# Side chains at a minibinder interface with an LprI domain protein

The target was the lysozyme inhibitor LprI N-terminal domain-containing protein from an unclassified Mesorhizobium, possibly a single domain of it.

Target sequence: MLKRWIGLCLLGLATFLPRHALAEQPKSDPRGAVLCAWMIYTEIEAVGETCSPEQDRDFLVFLQSQIDRIKAFIVRNSDTTPSALEDQQRRVREIAAKRRSASCQPEGDGMQLYSSIRSLDRRQIIAEMDKLLEVDREPLASPCL

Starting minibinder, 79 residues: QSPMTKIIIKIAMKKIKVLKQNPNLNSLVIQFAKGLKEEVTEPGEKKDLKDMLEEVKDYAEDHGEDELADQVQDILDEV

Computed backbone of the complex, before any changes:
């Protein structure tokens, strides 16, 4: 009696698992997408460097400190090198500066993101970054919001 | 799909076009492509994603990055 119902339960579990677990390639991080944060923060910093007033300079230094935390996470959790990420950030800054008129459009995508992050309390930004980076894992790009 | 998500999708597609130029970032190109596949829902965005992935694949082939081109094709097949 006991052996028969145990065997039926194991067979039922096996039929469920192949349909979901074995075929699934989870590309969504329930803790948040570190690559999305890197993309958004580097874009925001480049727009800020190009477009923001002098009084935002301390905020840009703060943003760079958070970007440095994200870069460190990516380097320790992937095959990506620090120099590759630094070169990419420099490239993003150069593009924003070369296209200043487009980058600084008040209704443009970059300025909308910059204004959103600039309006936040820095302690809130730190707290969210702490949660995002607390557990080492493969850096993913989904979900962005 | 929220307005912020649409902005992020546009930025991600722009970022991939630059990232593909550095072979040391190929793993990030693939992760962004996979993330875009999951986030893109509108038919116009799907067309833009397919066009961008074809551009990345062609660039990879032109520069001897055959593994990247194959991985991008696998993602293209799912879009």
């Amino acid at each position: 009696m006991l052996k028969r119902w145990i065997g039926l339960c194991l067979l039922g579990l096996a039929t469920f698992l192949p349909r979901h677990a074995l075929a699934e390639q989870p590309k969504s991080d329930p803790r948040g997408a570190v690559l999305c944060a890197w993309m958004i923060y580097t874009e925001i910093e480049a727009v800020g460097e190009t477009c923001s007033p002098e009084q935002d300079r301390d905020f840009l230094v703060f943003l760079q400190s958070q970007i440095d935390r994200i870069k460190a996470f990516i380097v320790r959790n992937s095959d990506t090198t620090p120099s590759a990420l630094e070169d990419q950030q420099r490239r993003v800054r150069e593009i924003a500066a070369k296209r200043r008129s487009a980058s600084c459009q008040p209704e443009g995508d970059g300025m909308q993101l910059y204004s959103s992050i600039r309006s936040l309390d820095r302690r809130q930004i730190i707290a969210e970054m702490d949660k995002l980076l607390e557990v080492d894992r493969e850096p993913l790009a989904s979900p962005c919001l | 799909q929220s307005p912020m998500t649409k902005i992020i999708i546009k930025i991600a597609m722009k970022k991939i076009k630059v990232l593909k130029q550095n072979p040391n970032l190929n793993s990030l190109v693939i992760q962004f492509a996979k993330g875009l596949k999951e986030e893109v829902t509108e038919p116009g965005e799907k067309k833009d994603l397919k066009d961008m992935l074809e551009e990345v694949k062609d660039y990879a082939e032109d520069h001897g990055e055959d593994e990247l081109a194959d991985q991008v094709q696998d993602i293209l097949d799912e879009v």

The site was largely helical, with hydrophobic target residues such as Leu35, Trp38 and Met39, the acids Glu43 and Asp109, and a terminal loop ending at Leu145. The binder met it with helices 1 and 2 and the loop between them. All structures and binding effects here were computed, and confirming them would take experiments. Each round altered the current lead, meaning the best design so far.

## Round 1: Ala12Gly, Leu19Arg and Phe32Met

In binder helix 1, Ala12 touched target Met39, and Leu19 lay against target Trp38 and Gln88. In helix 2, Phe32 covered target Leu35, Trp38, Met39 and Ala141. The predicted outcome was a far looser binder, so the starting design stayed. No reliable complex emerged. Glycine can destabilize a helix and arginine is costly to bury, but no single cause was isolated.

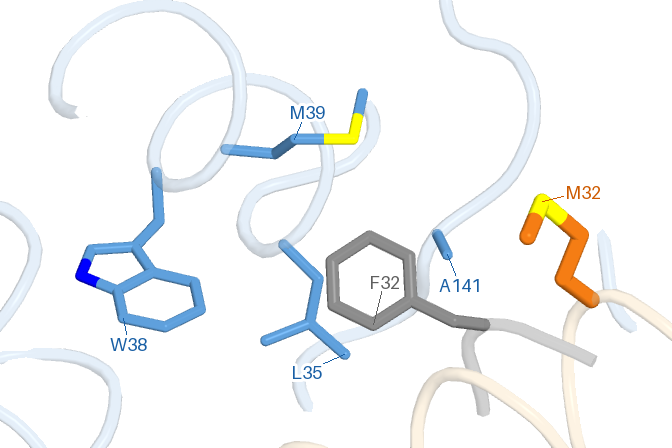
Phe32Met is overlaid on the earlier pose, with the old side chain gray, the new one orange, and target Leu35, Trp38, Met39 and Ala141 blue. Dashes in these pictures mark polar contacts in a single prediction; the discussion ignores those that don't recur across predictions.

## Round 2: Leu25Lys, Phe32Arg and Glu38Gln

The binder's loop residue Leu25 rested on target Ala84 and Gln88. In helix 2, Phe32 covered its hydrophobic patch, and Glu38 grazed target Lys27 and Ser142. Were these substitutions adopted, the target was expected to be held far more weakly, so they were dropped. The binder's placement became uncertain, plausibly because two hydrophobic contact residues had become charged.

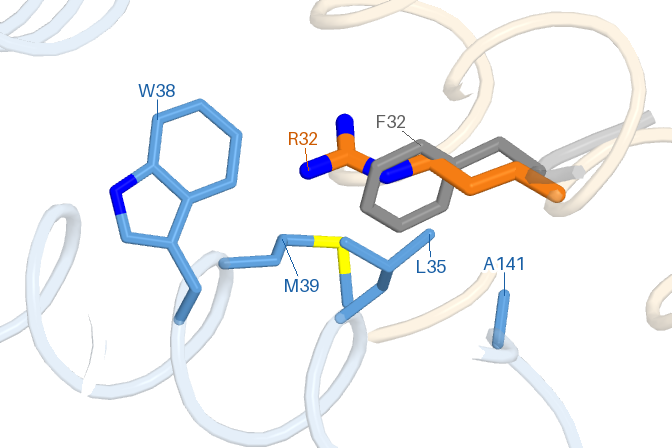
Phe32Arg is overlaid on the earlier pose beside target Leu35, Trp38, Met39 and Ala141.

## Round 3: Glu38Gln

Binder Glu38, at the fringe near target Lys27 and Ser142, now changed alone. The predicted call was little effect on binding, and the current lead stood. Glutamine touched target Pro26 and hydrogen-bonded to Ser142 without evident benefit. This pointed to the other two substitutions as the likely trouble in round 2.

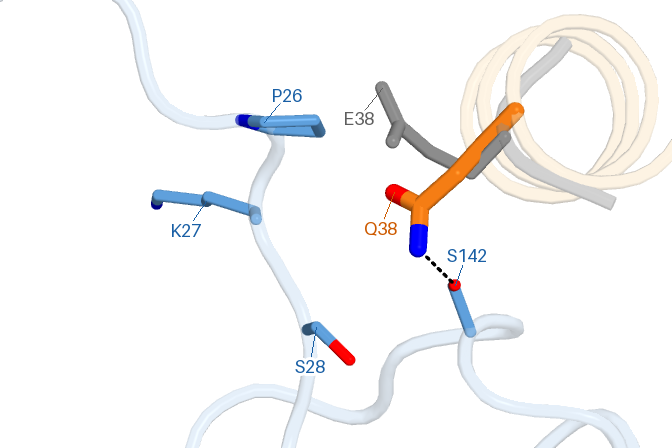
Glu38Gln is shown with target Pro26, Lys27, Ser28 and Ser142.

## Round 4: Thr5Ser, Gln21Leu and Phe32Asn

In binder helix 1, Thr5 brushed target Leu145 and Gln21 brushed target Arg91, while Phe32 of helix 2 sat on the Met39 patch. With all three substitutions in place, the modelled target was engaged far worse than by the current lead, and none was kept. No dependable pose was found. Losing phenylalanine was the natural suspect, although the other changes could have contributed.

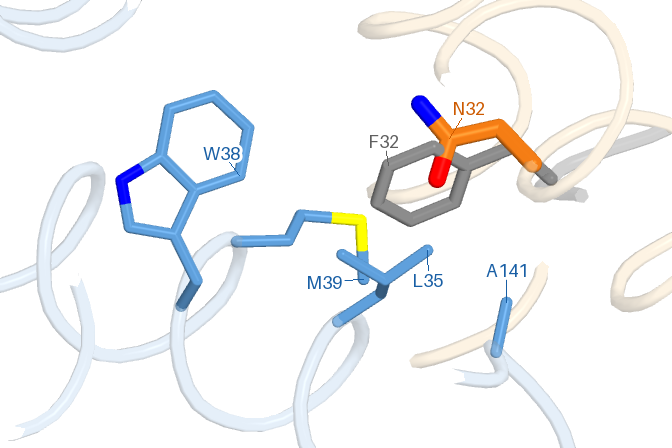
Phe32Asn is overlaid on the earlier pose beside target Leu35, Trp38, Met39 and Ala141.

## Round 5: Phe32Gln

Here only the binder's ring against target Leu35, Trp38, Met39 and Ala141 was replaced. The sequence containing Phe32Gln was predicted to bind more loosely and was discarded. It could not be placed reliably, and a polar amide probably made a poor partner for this nonpolar surface.

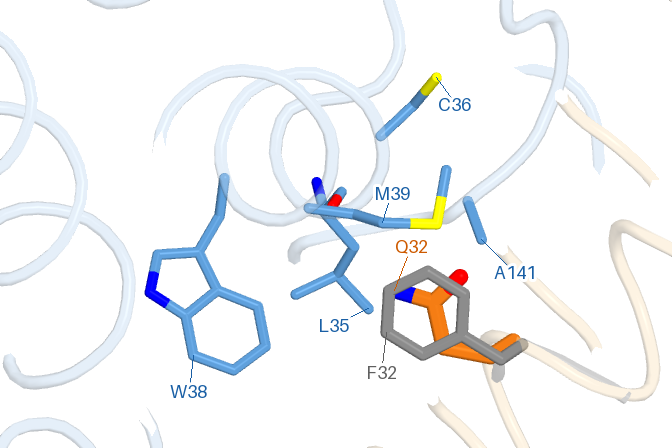
Phe32Gln is shown with target Leu35, Cys36, Trp38, Met39 and Ala141.

## Round 6: Phe32Leu

The same binder ring, over the same patch, gave way to leucine. In the model, this left the binder about as sticky as before, and phenylalanine stayed. Leucine only skimmed target Leu35, Met39 and Ala141. Binder Ile7 also lost target Gln112, and binder Glu39 lost its hydrogen bond to target Ser142. Set beside glutamine, leucine suggested that hydrophobicity mattered more than aromaticity here.

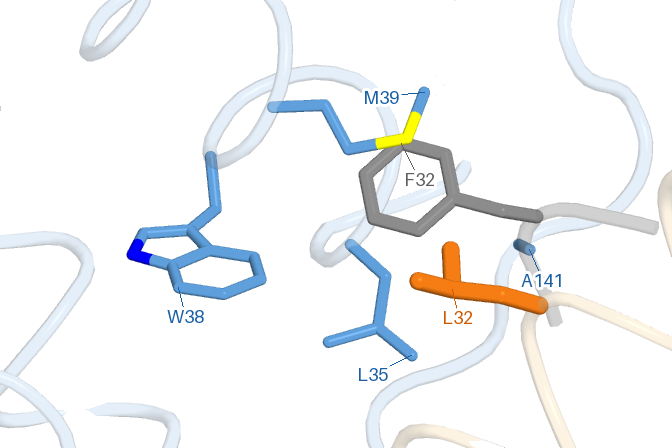
Phe32Leu is shown with target Leu35, Trp38, Met39 and Ala141.

## Round 7: Lys14Tyr

Lys14 in binder helix 1 formed a salt bridge with target Glu43. For the tyrosine variant, the computed outcome was a looser binder, so lysine remained. The new contacts could not be established, but an uncharged ring presumably failed to replace the charge pairing.

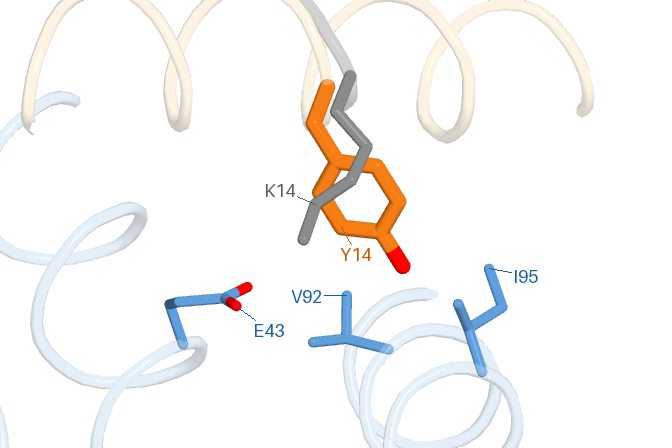
Lys14Tyr is shown with target Glu43, Val92 and Ile95.

## Round 8: Leu25Met

Leu25 in the binder's loop leaned on target Ala84 and Gln88. If methionine took its place, the target was expected to be held more weakly, and the change was set aside. No trustworthy pose explained why. Both residues are hydrophobic, so leucine's branched shape may have mattered.

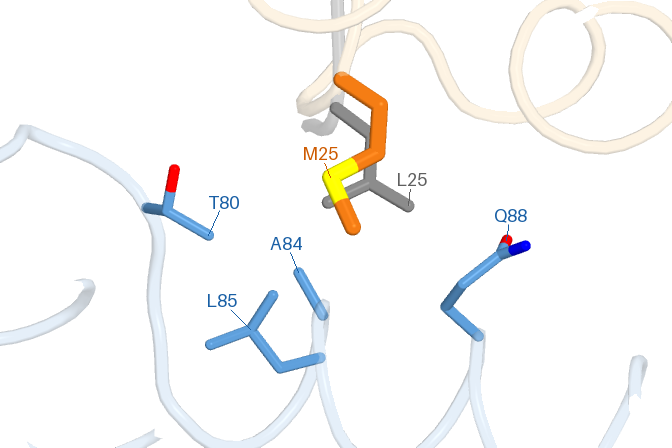
Leu25Met is shown with target Thr80, Ala84, Leu85 and Gln88.

## Round 9: Ile8Trp

Ile8 in binder helix 1 nestled against target Ile40, Cys144 and Leu145. The prediction for tryptophan was greatly reduced binding, and the current lead stood. The complex had no clear arrangement, perhaps because the indole ring was too large for the space.

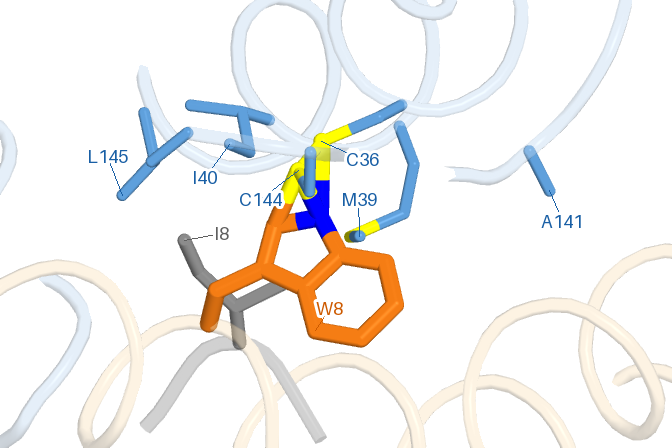
Ile8Trp is shown with target Met39, Ile40, Cys144 and Leu145.

## Round 10: Leu19Met

Leu19 in binder helix 1 contacted target Trp38 and Gln88. With methionine in place, the target was predicted to be engaged far better, and this variant became the current lead.

Methionine kept both partners. Nearby, binder Lys15 gained a salt bridge to target Glu43 and contact with Val92, while binder Val18 reached target Ile95. The flexible, unbranched side chain may have let the helix settle more snugly. The same exchange had hurt at position 25, a reminder that a substitution's value depends on its surroundings.

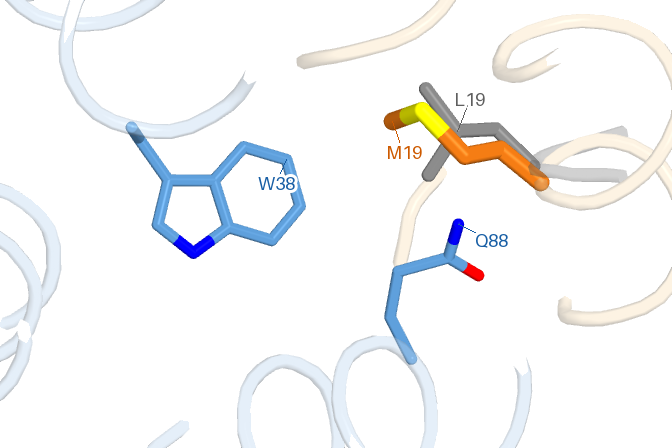
Leu19Met is shown with target Trp38 and Gln88.

## Round 11: Pro3Lys, Ala12Met and Gly35Ala

In binder helix 1, Pro3 had no lasting partner and Ala12 touched target Met39. Gly35 in helix 2 grazed target Ala141 and Ser142. The sequence containing all three substitutions was computed to bind more tightly and became the current lead.

Lys3 hydrogen-bonded to target Gln112, Met12 spanned target Met39 and Cys144, and Ala35 met target Ala141. Binder Thr5 and Ile9 gained target Leu145, and binder Gln31 gained target Leu140, while binder Ile8 and Ser27 lost target Cys144 and Asp79, respectively. Fuller packing and steadier helices were both plausible, but no substitution could be credited alone.

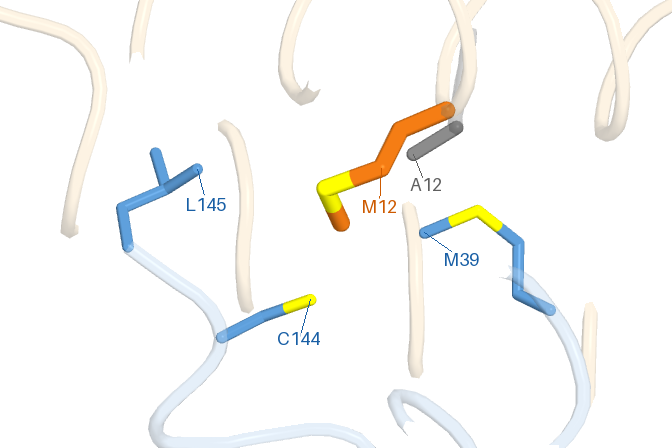
Ala12Met is shown with target Met39, Cys144 and Leu145.

## Round 12: Lys15Asn

Lys15 in binder helix 1 lay along target Met39, Glu43 and Val92. It formed a salt bridge with Glu43 and hydrogen bonds to Thr42 and the Met39 backbone. Asparagine rendered the modelled binder stickier and was carried forward.

Asn15 still touched target Met39 and hydrogen-bonded to Glu43, with a backbone hydrogen bond to Gln88. Binder Val18, Phe32 and Lys34 gained target Gln88, Cys36 and Pro26, respectively. A shorter polar residue may have allowed a closer fit that outweighed the salt bridge.

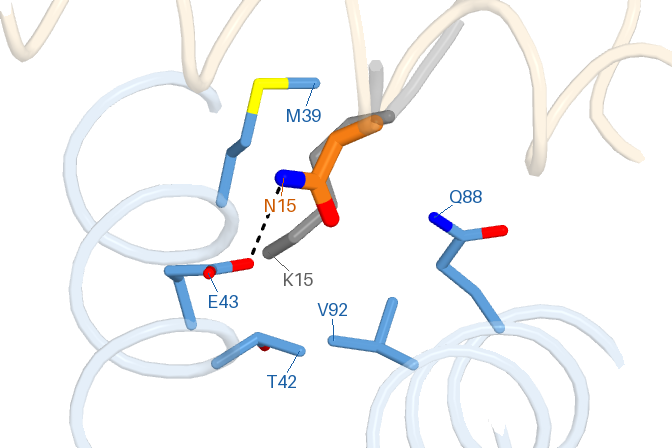
Lys15Asn is shown with target Met39, Thr42, Glu43, Gln88 and Val92.

## Round 13: Ile8Val, Ile11Phe and Ile16Tyr

Along binder helix 1, Ile8 touched target Ile40 and Leu145, Ile11 touched target Glu43, and Ile16 brushed target Met39. The predicted outcome was a binder far looser than the current lead, which was retained.

Val8 met target Cys144, Phe11 contacted target Met39, Glu43, Asp109 and Leu113, and Tyr16 found no stable partner. Despite some gains elsewhere, binder Ile7, Ile9 and Val18 lost target Gln112, Leu145 and Ile95, respectively. The added aromatic bulk may have displaced the helix.

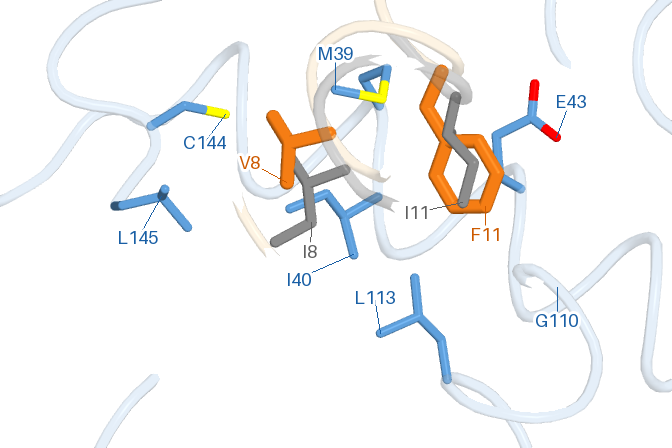
Ile11Phe and Ile8Val are shown with target Met39, Ile40, Glu43, Leu113, Cys144 and Leu145.

## Round 14: Glu38Ala

Glu38 in binder helix 2 now rested on target Pro26. Were alanine adopted, the target was expected to be held about equally tightly, so glutamate stayed. Alanine preserved the contact, suggesting, as glutamine had, that the charge was dispensable.

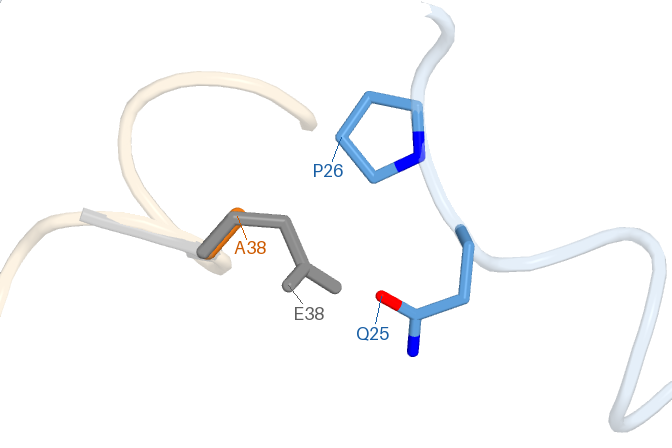
Glu38Ala is shown with target Gln25 and Pro26.

## Round 15: Ile8Val

Binder Ile8, against target Ile40 and Leu145, was shortened on its own. The predicted call was essentially unchanged binding, and isoleucine remained. Valine touched target Trp5 and Leu145. The loss in round 13 therefore probably involved one or both aromatic substitutions.

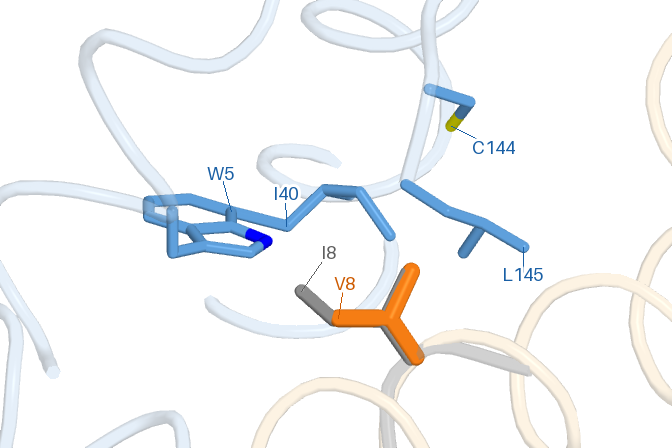
Ile8Val is shown with target Trp5, Ile40, Cys144 and Leu145.

## Round 16: Lys34Tyr

Lys34 in binder helix 2 lay against target Pro26. With tyrosine in place, the modelled target was engaged about as well as by the current lead, which stood. The ring also met Pro26, so either side chain apparently supplied enough surface.

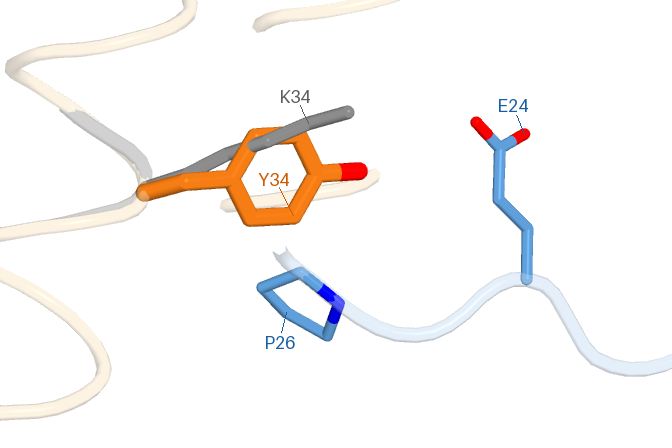
Lys34Tyr is shown with target Glu24 and Pro26.

## Round 17: Lys3Arg

Lys3 in binder helix 1 hydrogen-bonded to target Gln112. The sequence containing arginine was predicted to bind with similar tightness and was not adopted. Arginine lay against Gln112 and hydrogen-bonded to the backbone of target Glu107, while binder Lys34 lost target Pro26. These changes may have roughly cancelled.

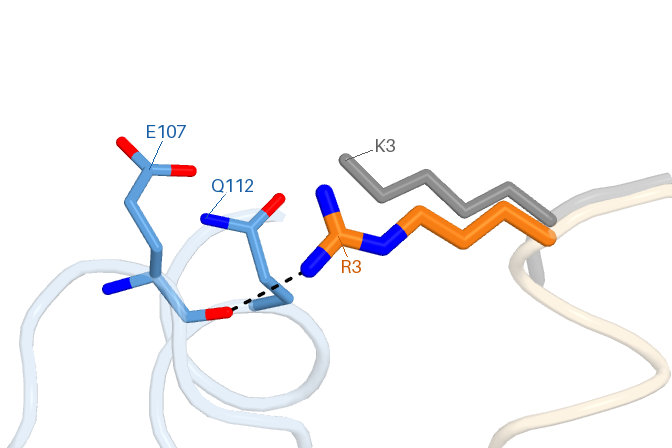
Lys3Arg is shown with target Glu107 and Gln112.

## Round 18: Leu25Phe, Lys34Ile and Glu39Asp

Binder Leu25 touched target Ala84 and Gln88, and binder Lys34 touched target Pro26. Glu39 in helix 2 ran along target Pro143 to Leu145, hydrogen-bonding to Ser142 and the backbones of Cys144 and Leu145. The substitutions rendered the binder far less sticky in the prediction and were rejected.

Phe25 added target Leu85 and Ile34 kept Pro26, but Asp39 retained only a contact with Leu145. Binder Gln31 lost target Leu35 and Pro139, and binder Ala35 lost target Ala141. Aspartate may have been too short for glutamate's hydrogen bonds, although it was never tested alone.

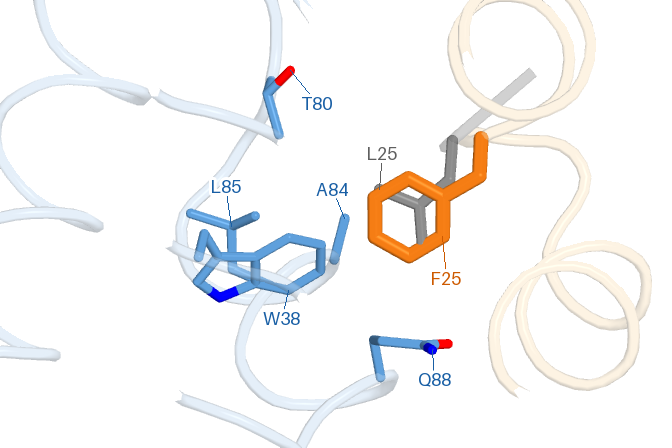
Leu25Phe is shown with target Trp38, Thr80, Ala84, Leu85 and Gln88.

## The final design and the target's preferences

The best design carried Pro3Lys, Ala12Met, Lys15Asn, Leu19Met and Gly35Ala. It had a confidently modelled interface and was predicted to bind far better than the start.

Final sequence: QSKMTKIIIKIMMKNIKVMKQNPNLNSLVIQFAKALKEEVTEPGEKKDLKDMLEEVKDYAEDHGEDELADQVQDILDEV

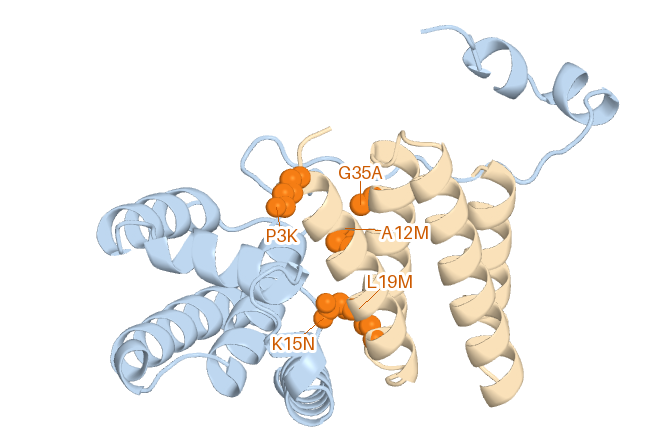
The final complex is shown with the target pale blue, the binder pale orange, and side chains that differ from the start as orange spheres.

On binder helix 1, the predictions favored methionine at 19 against target Trp38 and Gln88, with positively charged Lys14 and short, polar Asn15 facing target Glu43. Position 8 suited a modest branched side chain. Lys3 and Met12 were favored as a group with Ala35 of helix 2.

Elsewhere on the binder, they favored leucine at 25, phenylalanine or leucine at 32 over the hydrophobic patch, and probably glutamate at 39 along the target's terminal loop. Positions 34 and 38 tolerated the single changes tried. The predictions argued against polar residues at 32, tryptophan at 8, tyrosine at 14, methionine at 25 and, less certainly, aromatic residues at 11 and 16 together.